Substitutions in a minibinder against a peptidase M15A domain

A tyrosine on one of the target's helices is the landmark of this site, with small and nonpolar residues around it and charged ones farther out. The target is a peptidase M15A C-terminal domain-containing protein from a Desulfobacterales bacterium, and the binder has 93 residues. All structures and binding effects here are inferred by computation, not observed.

Target sequence: MIKFKDDLIRHEFYRLDKRLMAVIYLIGGFARQEFKKDITITCAYRGDSGTHKDWRAVDMRTRNLSSEEGDKLVAFVNDHIDYGDGKHFVIKDERLPGSSQNWTAPHIHVQVPPRDEVKLRA

Starting binder: DEEDEEEFKKAFKRLFKLMLQIANESAKNKAGEKKVSKKLRKKAAEALEELMKRKKFKKKFKDYLLAFAAFLGVVVGDDDALSLVLFLIKKNQ

The predicted pose of the binder on its target:
Amino acid sequence: MIKFKDDLIRHEFYRLDKRLMAVIYLIGGFARQEFKKDITITCAYRGDSGTHKDWRAVDMRTRNLSSEEGDKLVAFVNDHIDYGDGKHFVIKDERLPGSSQNWTAPHIHVQVPPRDEVKLRA
Amino acid sequence: DEEDEEEFKKAFKRLFKLMLQIANESAKNKAGEKKVSKKLRKKAAEALEELMKRKKFKKKFKDYLLAFAAFLGVVVGDDDALSLVLFLIKKNQ
């Protein structure tokens, strides 16, 4: 269901914000249920990003997903889960070059807010 | 068919709400402590049992339910909750 790029990321996974882990497992369930595919985490902690530095974000590989599958996954998460600050999304779709400040490869960025509880959308 | 979609939305919201409540309780624990209240764990088990009793929910949402069980196993470390969920999934194939 959930795979890791390497053993470092596997060890970092257990230090993540538990709300983020809840979202990660829901994404894993969605990808298995709808596409029969596993999700690979390619980044967890990163010192040059506020959310990754704070253990509140991961990047997930998208090269194994079709464009349509990626669109459905992003919509599923962002339509059902509210980041909660009226400003950001739980998933930032970073599959296109330039979609993030330090973009190096197609991915999706999954994040939770600092101290606010992640909320279900109405 | 619309009633089925509304039932799914309610079940999904309930499961994720319980997952977030468990995550928030787990985050209040001291390092290395895996304490979540019996009441909250019982609610989670009951919600999963209820959803798995319906044949169409079990088939259509199997991987969501397995994801929730995996989350419980990792965050709470409660072998009884995970074993119960896996047992119920196998029993009601």

The binder's helix 1 lies against target A22, L26 and the C-terminal loop around L120. Its helix 3 runs along target M21, Y25, G29 and Q33. Substitutions are always in the binder, and each trial is compared with the reference, the best design up to that point.

1. L20Q/F71I makes the modelled interface deteriorate sharply, leaving no reliable pose. In the reference, binder L20 in helix 1 rests on target V118, and binder F71 in helix 3 covers target M21, A22 and Y25. A polar amide at one position and a smaller, β-branched side chain at the other could each disturb nonpolar packing.

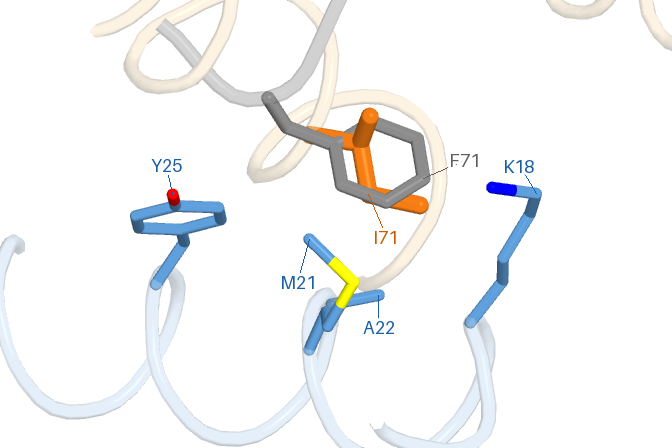
F71I beside target M21, A22 and Y25, with the old side chain gray, the new one orange and target residues blue. Dashes in these pictures mark polar contacts in a single prediction; the description keeps to bonds found in a majority of the models.

2. K17F/K59E/F61M/Y64W is far inferior by the score, and no dependable complex emerges. Binder K17, K59 and F61 only graze the target, whereas Y64 in helix 3 fits against target G29, F30, Q33 and F76. Tryptophan may be too large there, though any of the four substitutions could contribute.

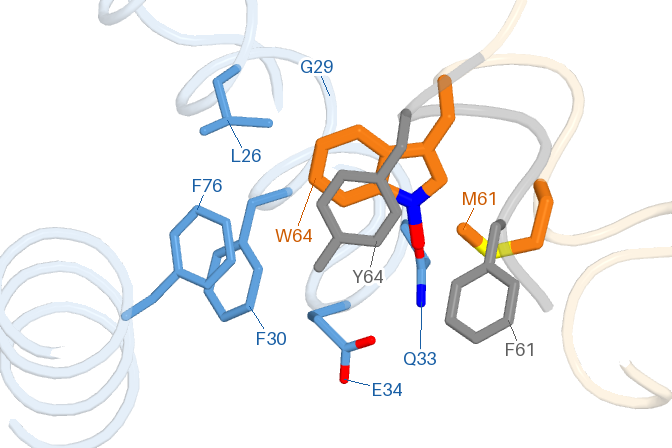
Y64W and F61M near target G29, F30, Q33 and F76.

3. With K13R/S26Y, predicted affinity rises, and this becomes the reference. Both positions are in helix 1. Binder R13 keeps the lysine's contact with target L120 and adds a hydrogen bond to the backbone of target R121, plausibly through its longer reach. Binder Y26 leans on target K18, which serine hardly reached. Either could explain the gain.

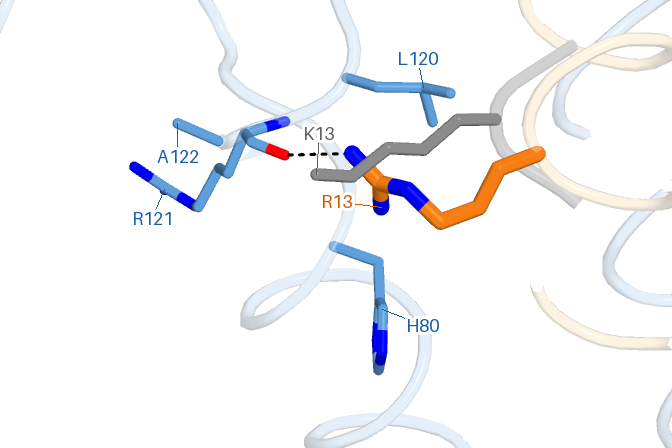
K13R beside target H80, L120 and R121.

4. N24L/Y26N/K30N/F61M causes a steep fall in predicted affinity, with no trustworthy pose. Binder N24 in helix 1 normally touches target R19 and E117 and hydrogen-bonds to the backbone of target V118, a bond leucine's side chain cannot make. Y26N also removes the ring from target K18, while binder K30 and F61 have little or no contact to lose.

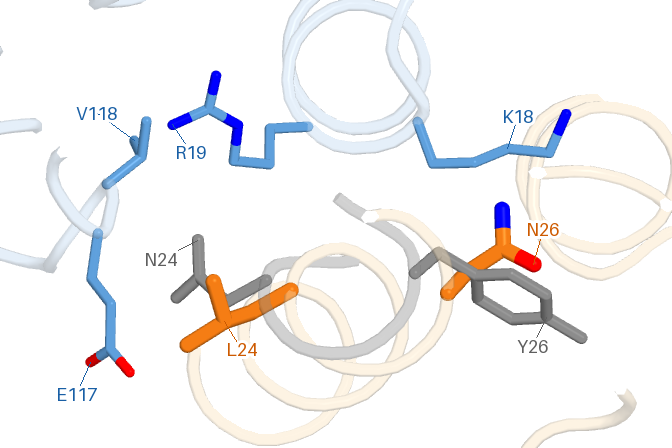
N24L and Y26N, laid onto the earlier design's pose, near target K18, R19, E117 and V118.

5. After N24I/Y26F, the modelled interface deteriorates badly and the binder again has no clear placement. Phenylalanine retains the ring that lay on target K18, but isoleucine cannot replace the amide's bond to target V118. That points toward binder position 24, without isolating it.

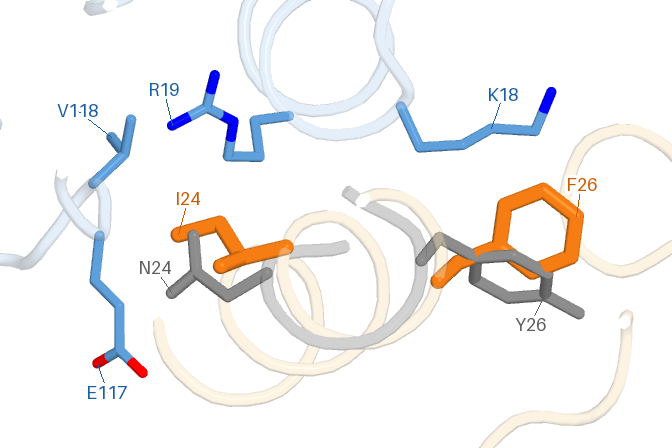
N24I and Y26F, laid onto the earlier design's pose, near target K18, R19, E117 and V118.

6. R13N/K17R/F61L/V75A proves much inferior by the score. Binder N13 loses the bond to target R121 and only brushes target H80 and L120, although binder R17 now rests on L120. In helix 3, binder L61 has no steady contact, and A75 gains a backbone hydrogen bond to target K18 but gives up valine's packing on K18 and Y25. The shorter side chains may leave both ends of the site underfilled.

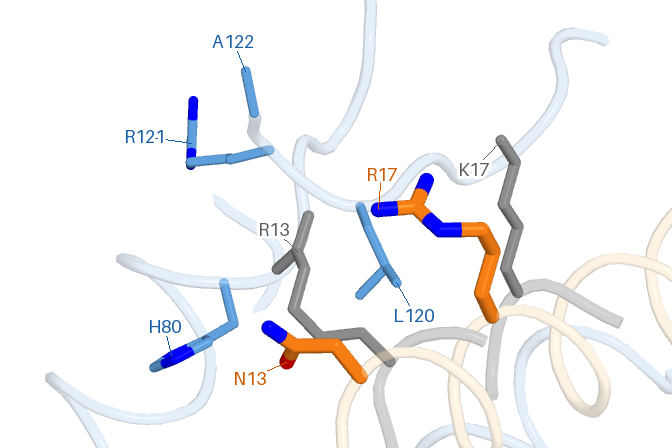
R13N and K17R beside target H80, L120 and R121.

7. Predicted affinity falls a long way with F71Y/V75N. Both new helix 3 residues hydrogen-bond to target K18, and binder Y71 keeps the packing on target M21, A22 and Y25. However, binder N75 drops valine's contacts with M21 and Y25, and binder Y64 loses its bond to target E34. The new bonds may not repay the cost of taking polar groups out of water.

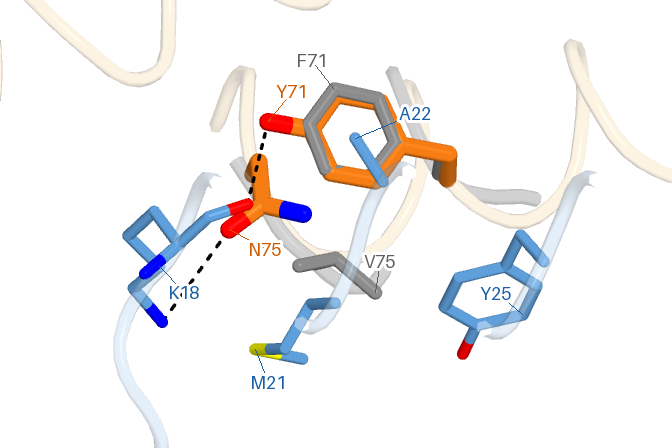
F71Y and V75N against target K18, M21, A22 and Y25.

8. F16H/F61Q ranks as greatly inferior by the score and yields no convincing pose. Binder F16 in helix 1 occupies a hydrophobic patch of target A22, L26, I81 and L120, where a polar imidazole is probably a poor fit. Binder F61 barely reaches target Q33, although changing it could affect the binder's own fold.

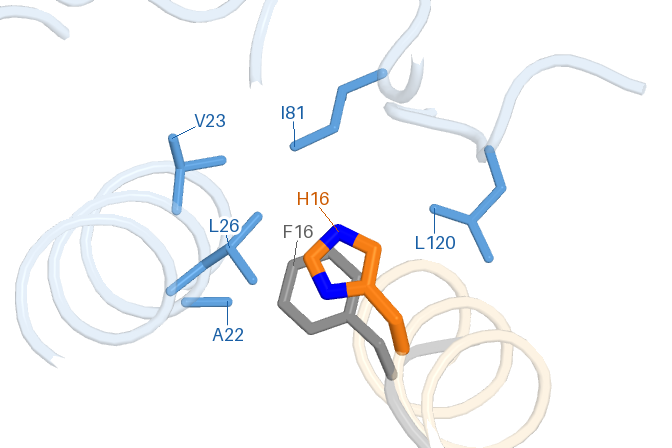
F16H, laid onto the earlier design's pose, among target A22, L26, I81 and L120.

9. Under R13K/Y64F, the modelled interface deteriorates markedly. Binder K13 still touches target L120 but lacks the bond to target R121. Binder F64 adds packing on target L26 and F76 but has no hydroxyl for target E34. The two lost hydrogen bonds are a likely explanation, though their shares are unknown.

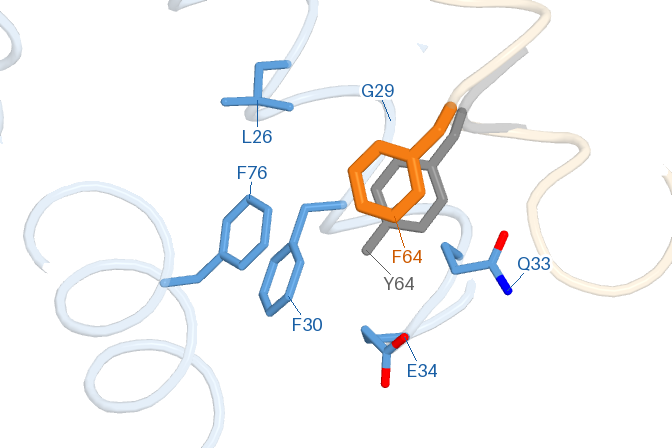
Y64F among target L26, F30, Q33, E34 and F76.

10. F16I/Y26A/D63F/V74D improves the modelled interface and is carried forward. In helix 1, binder I16 keeps target L26 and L120 while exchanging A22 and I81 for H80, and binder A26 still touches target K18. In helix 3, binder F63 retains aspartate's contacts with target R32 and Q33 and extends to M1 and G29, where glycine leaves room for a ring. Binder D74 meets target M21 and Y25 and hydrogen-bonds to Y25, whereas valine had no steady contact in the previous reference. The gain belongs to the set as a whole.

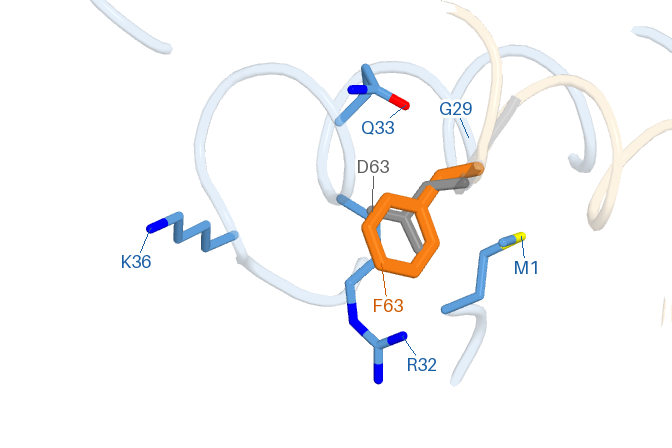
D63F beside target M1, G29, R32 and Q33.

11. With A26L/Y64I, predicted affinity falls. Binder L26 touches target K18 just as alanine does. Binder I64 keeps target G29 and F30 but loses the Q33 packing and the E34 hydrogen bond, and binder F63 slips off target M1. Isoleucine seems to lack the reach and the polar tip that suit this spot.

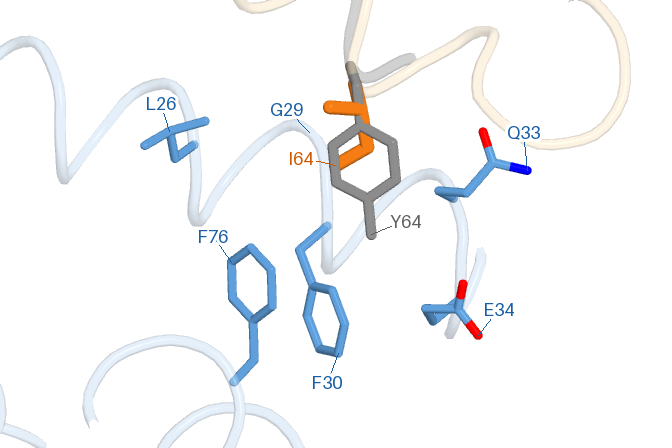
Y64I near target G29, F30, Q33 and E34.

12. The A27E/V75Q variant is inferior by the score. Binder A27 in helix 1 touches target R19. Glutamate adds packing on target D17 and K18 and a bond to the K18 backbone, but its negative charge sits close to D17 and may be repelled. Binder Q75 stays on target K18, while neighbouring binder D74 loses its packing on target M21 and Y25.

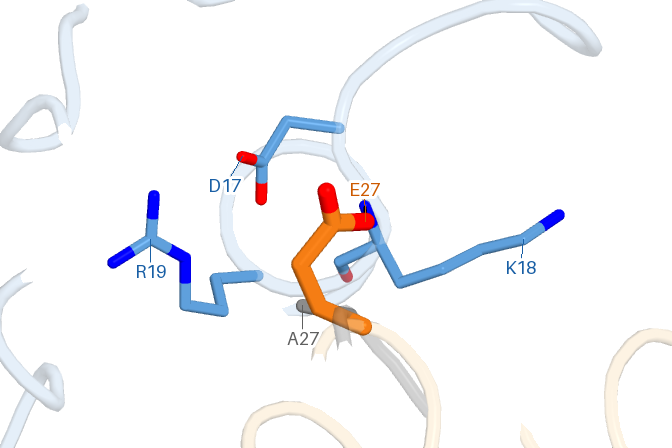
A27E beside target D17, K18 and R19.

13. With A70N/F71L, predicted affinity rises, making this the new reference. Binder N70 in helix 3 lies on target Y25, as alanine did. Binder L71 keeps target A22 and Y25 but lets go of M21. Elsewhere, binder L66 reaches target M1 and the backbone of binder K60 bonds to target Q33, while helix 1 sheds contacts with target R19 and A22. The smaller leucine may let helix 3 seat better.

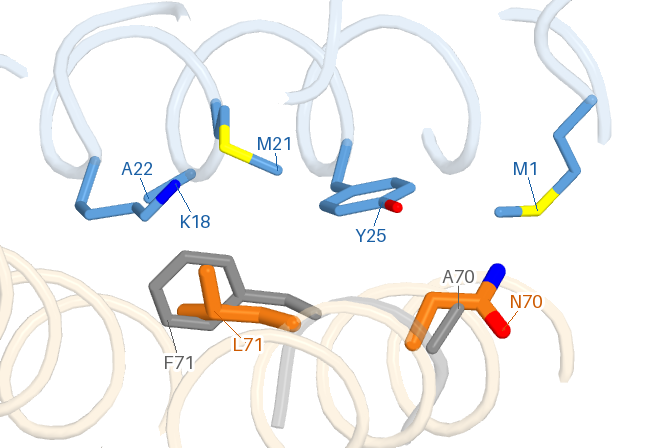
A70N and F71L near target M21, A22 and Y25.

14. L71F/K90A makes the modelled interface deteriorate. Binder F71 regains target M21 and the helix 1 contacts return, but binder K60 loses its bond to target Q33. Position 90, in helix 4, has no steady target contact with either side chain. This suggests that leucine is preferable at binder position 71, although an indirect effect of K90A remains possible.

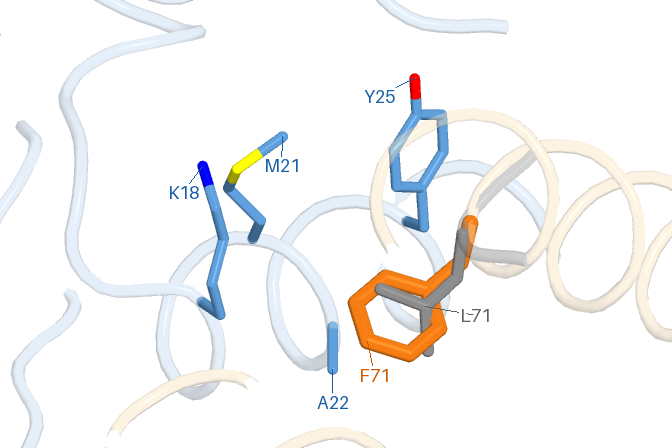
L71F against target M21, A22 and Y25.

15. For R13Y/A23Q/F63M/A67G, predicted affinity falls heavily and no credible pose is found. The set removes the arginine that bonds to target R121 and the ring spanning target M1, G29, R32 and Q33. Binder A23 only skims target K18, R19 and A22, where glutamine might be crowded. Glycine at binder position 67 removes a methyl group from against target Y25 and may loosen helix 3. These effects cannot be separated.

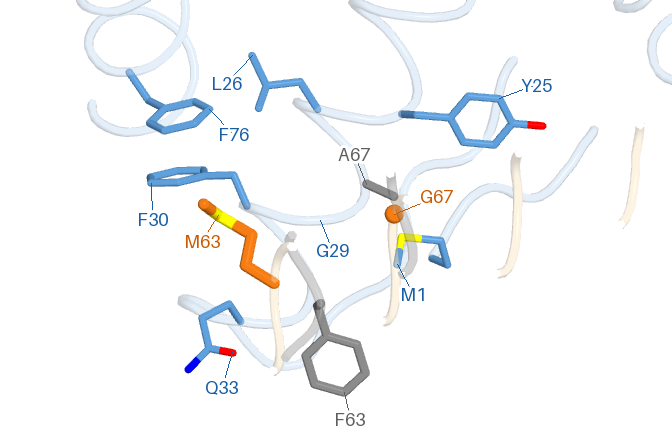
F63M and A67G near target M1, Y25, G29 and Q33.

16. R13N/N24G/K62E/L66F comes out far inferior by the score, without a settled pose. It removes the helix 1 side chains that bond to the backbone of target R121 and V118, a plausible cause. It also reverses the charge of binder K62, whose backbone bonds to target Q33, and enlarges binder L66 next to target M1.

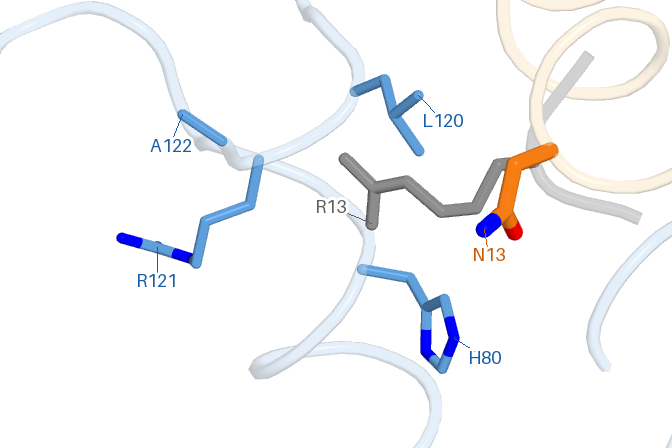
R13N, laid onto the earlier design's pose, near target H80, L120 and R121.

The best design overall comes from trial 13 and carries K13R/F16I/S26A/D63F/A70N/F71L/V74D relative to the start. It is far superior to the starting binder by the score, and its interface is predicted with confidence.

Final binder: DEEDEEEFKKAFRRLIKLMLQIANEAAKNKAGEKKVSKKLRKKAAEALEELMKRKKFKKKFKFYLLAFANLLGDVVGDDDALSLVLFLIKKNQ

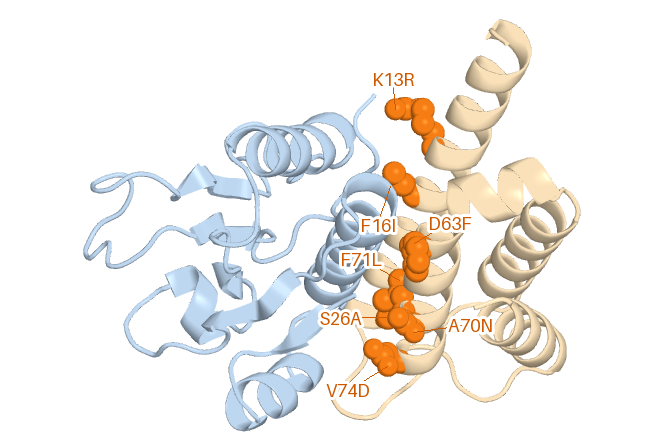
The whole final complex, with the target pale blue, the binder pale orange and side chains that differ from the start as orange spheres.

For this target, the predictions favor nonpolar packing flanked by well-placed hydrogen bonds, though the evidence comes from combined substitutions. On binder helix 1, they favor hydrophobic I16 and L20 against target L26, I81, V118 and L120, with binder R13 and N24 bonding to the backbone of the target's C-terminal loop. Alanine suffices at binder position 26.

On binder helix 3, they favor F63 over target M1 and G29, and Y64 with its ring on target F30 and its hydroxyl available to E34. Around target Y25, the preferred binder residues are a small A67, N70, an aliphatic L71 and a hydrogen-bonding D74, with V75 against target K18.

The predictions argue against replacing binder R13, N24 or Y64, putting polar side chains at binder positions 16, 20, 71 or 75, and placing a negative charge beside target D17. Added contacts alone are a poor guide, since several variants gain hydrogen bonds while their predicted affinity falls.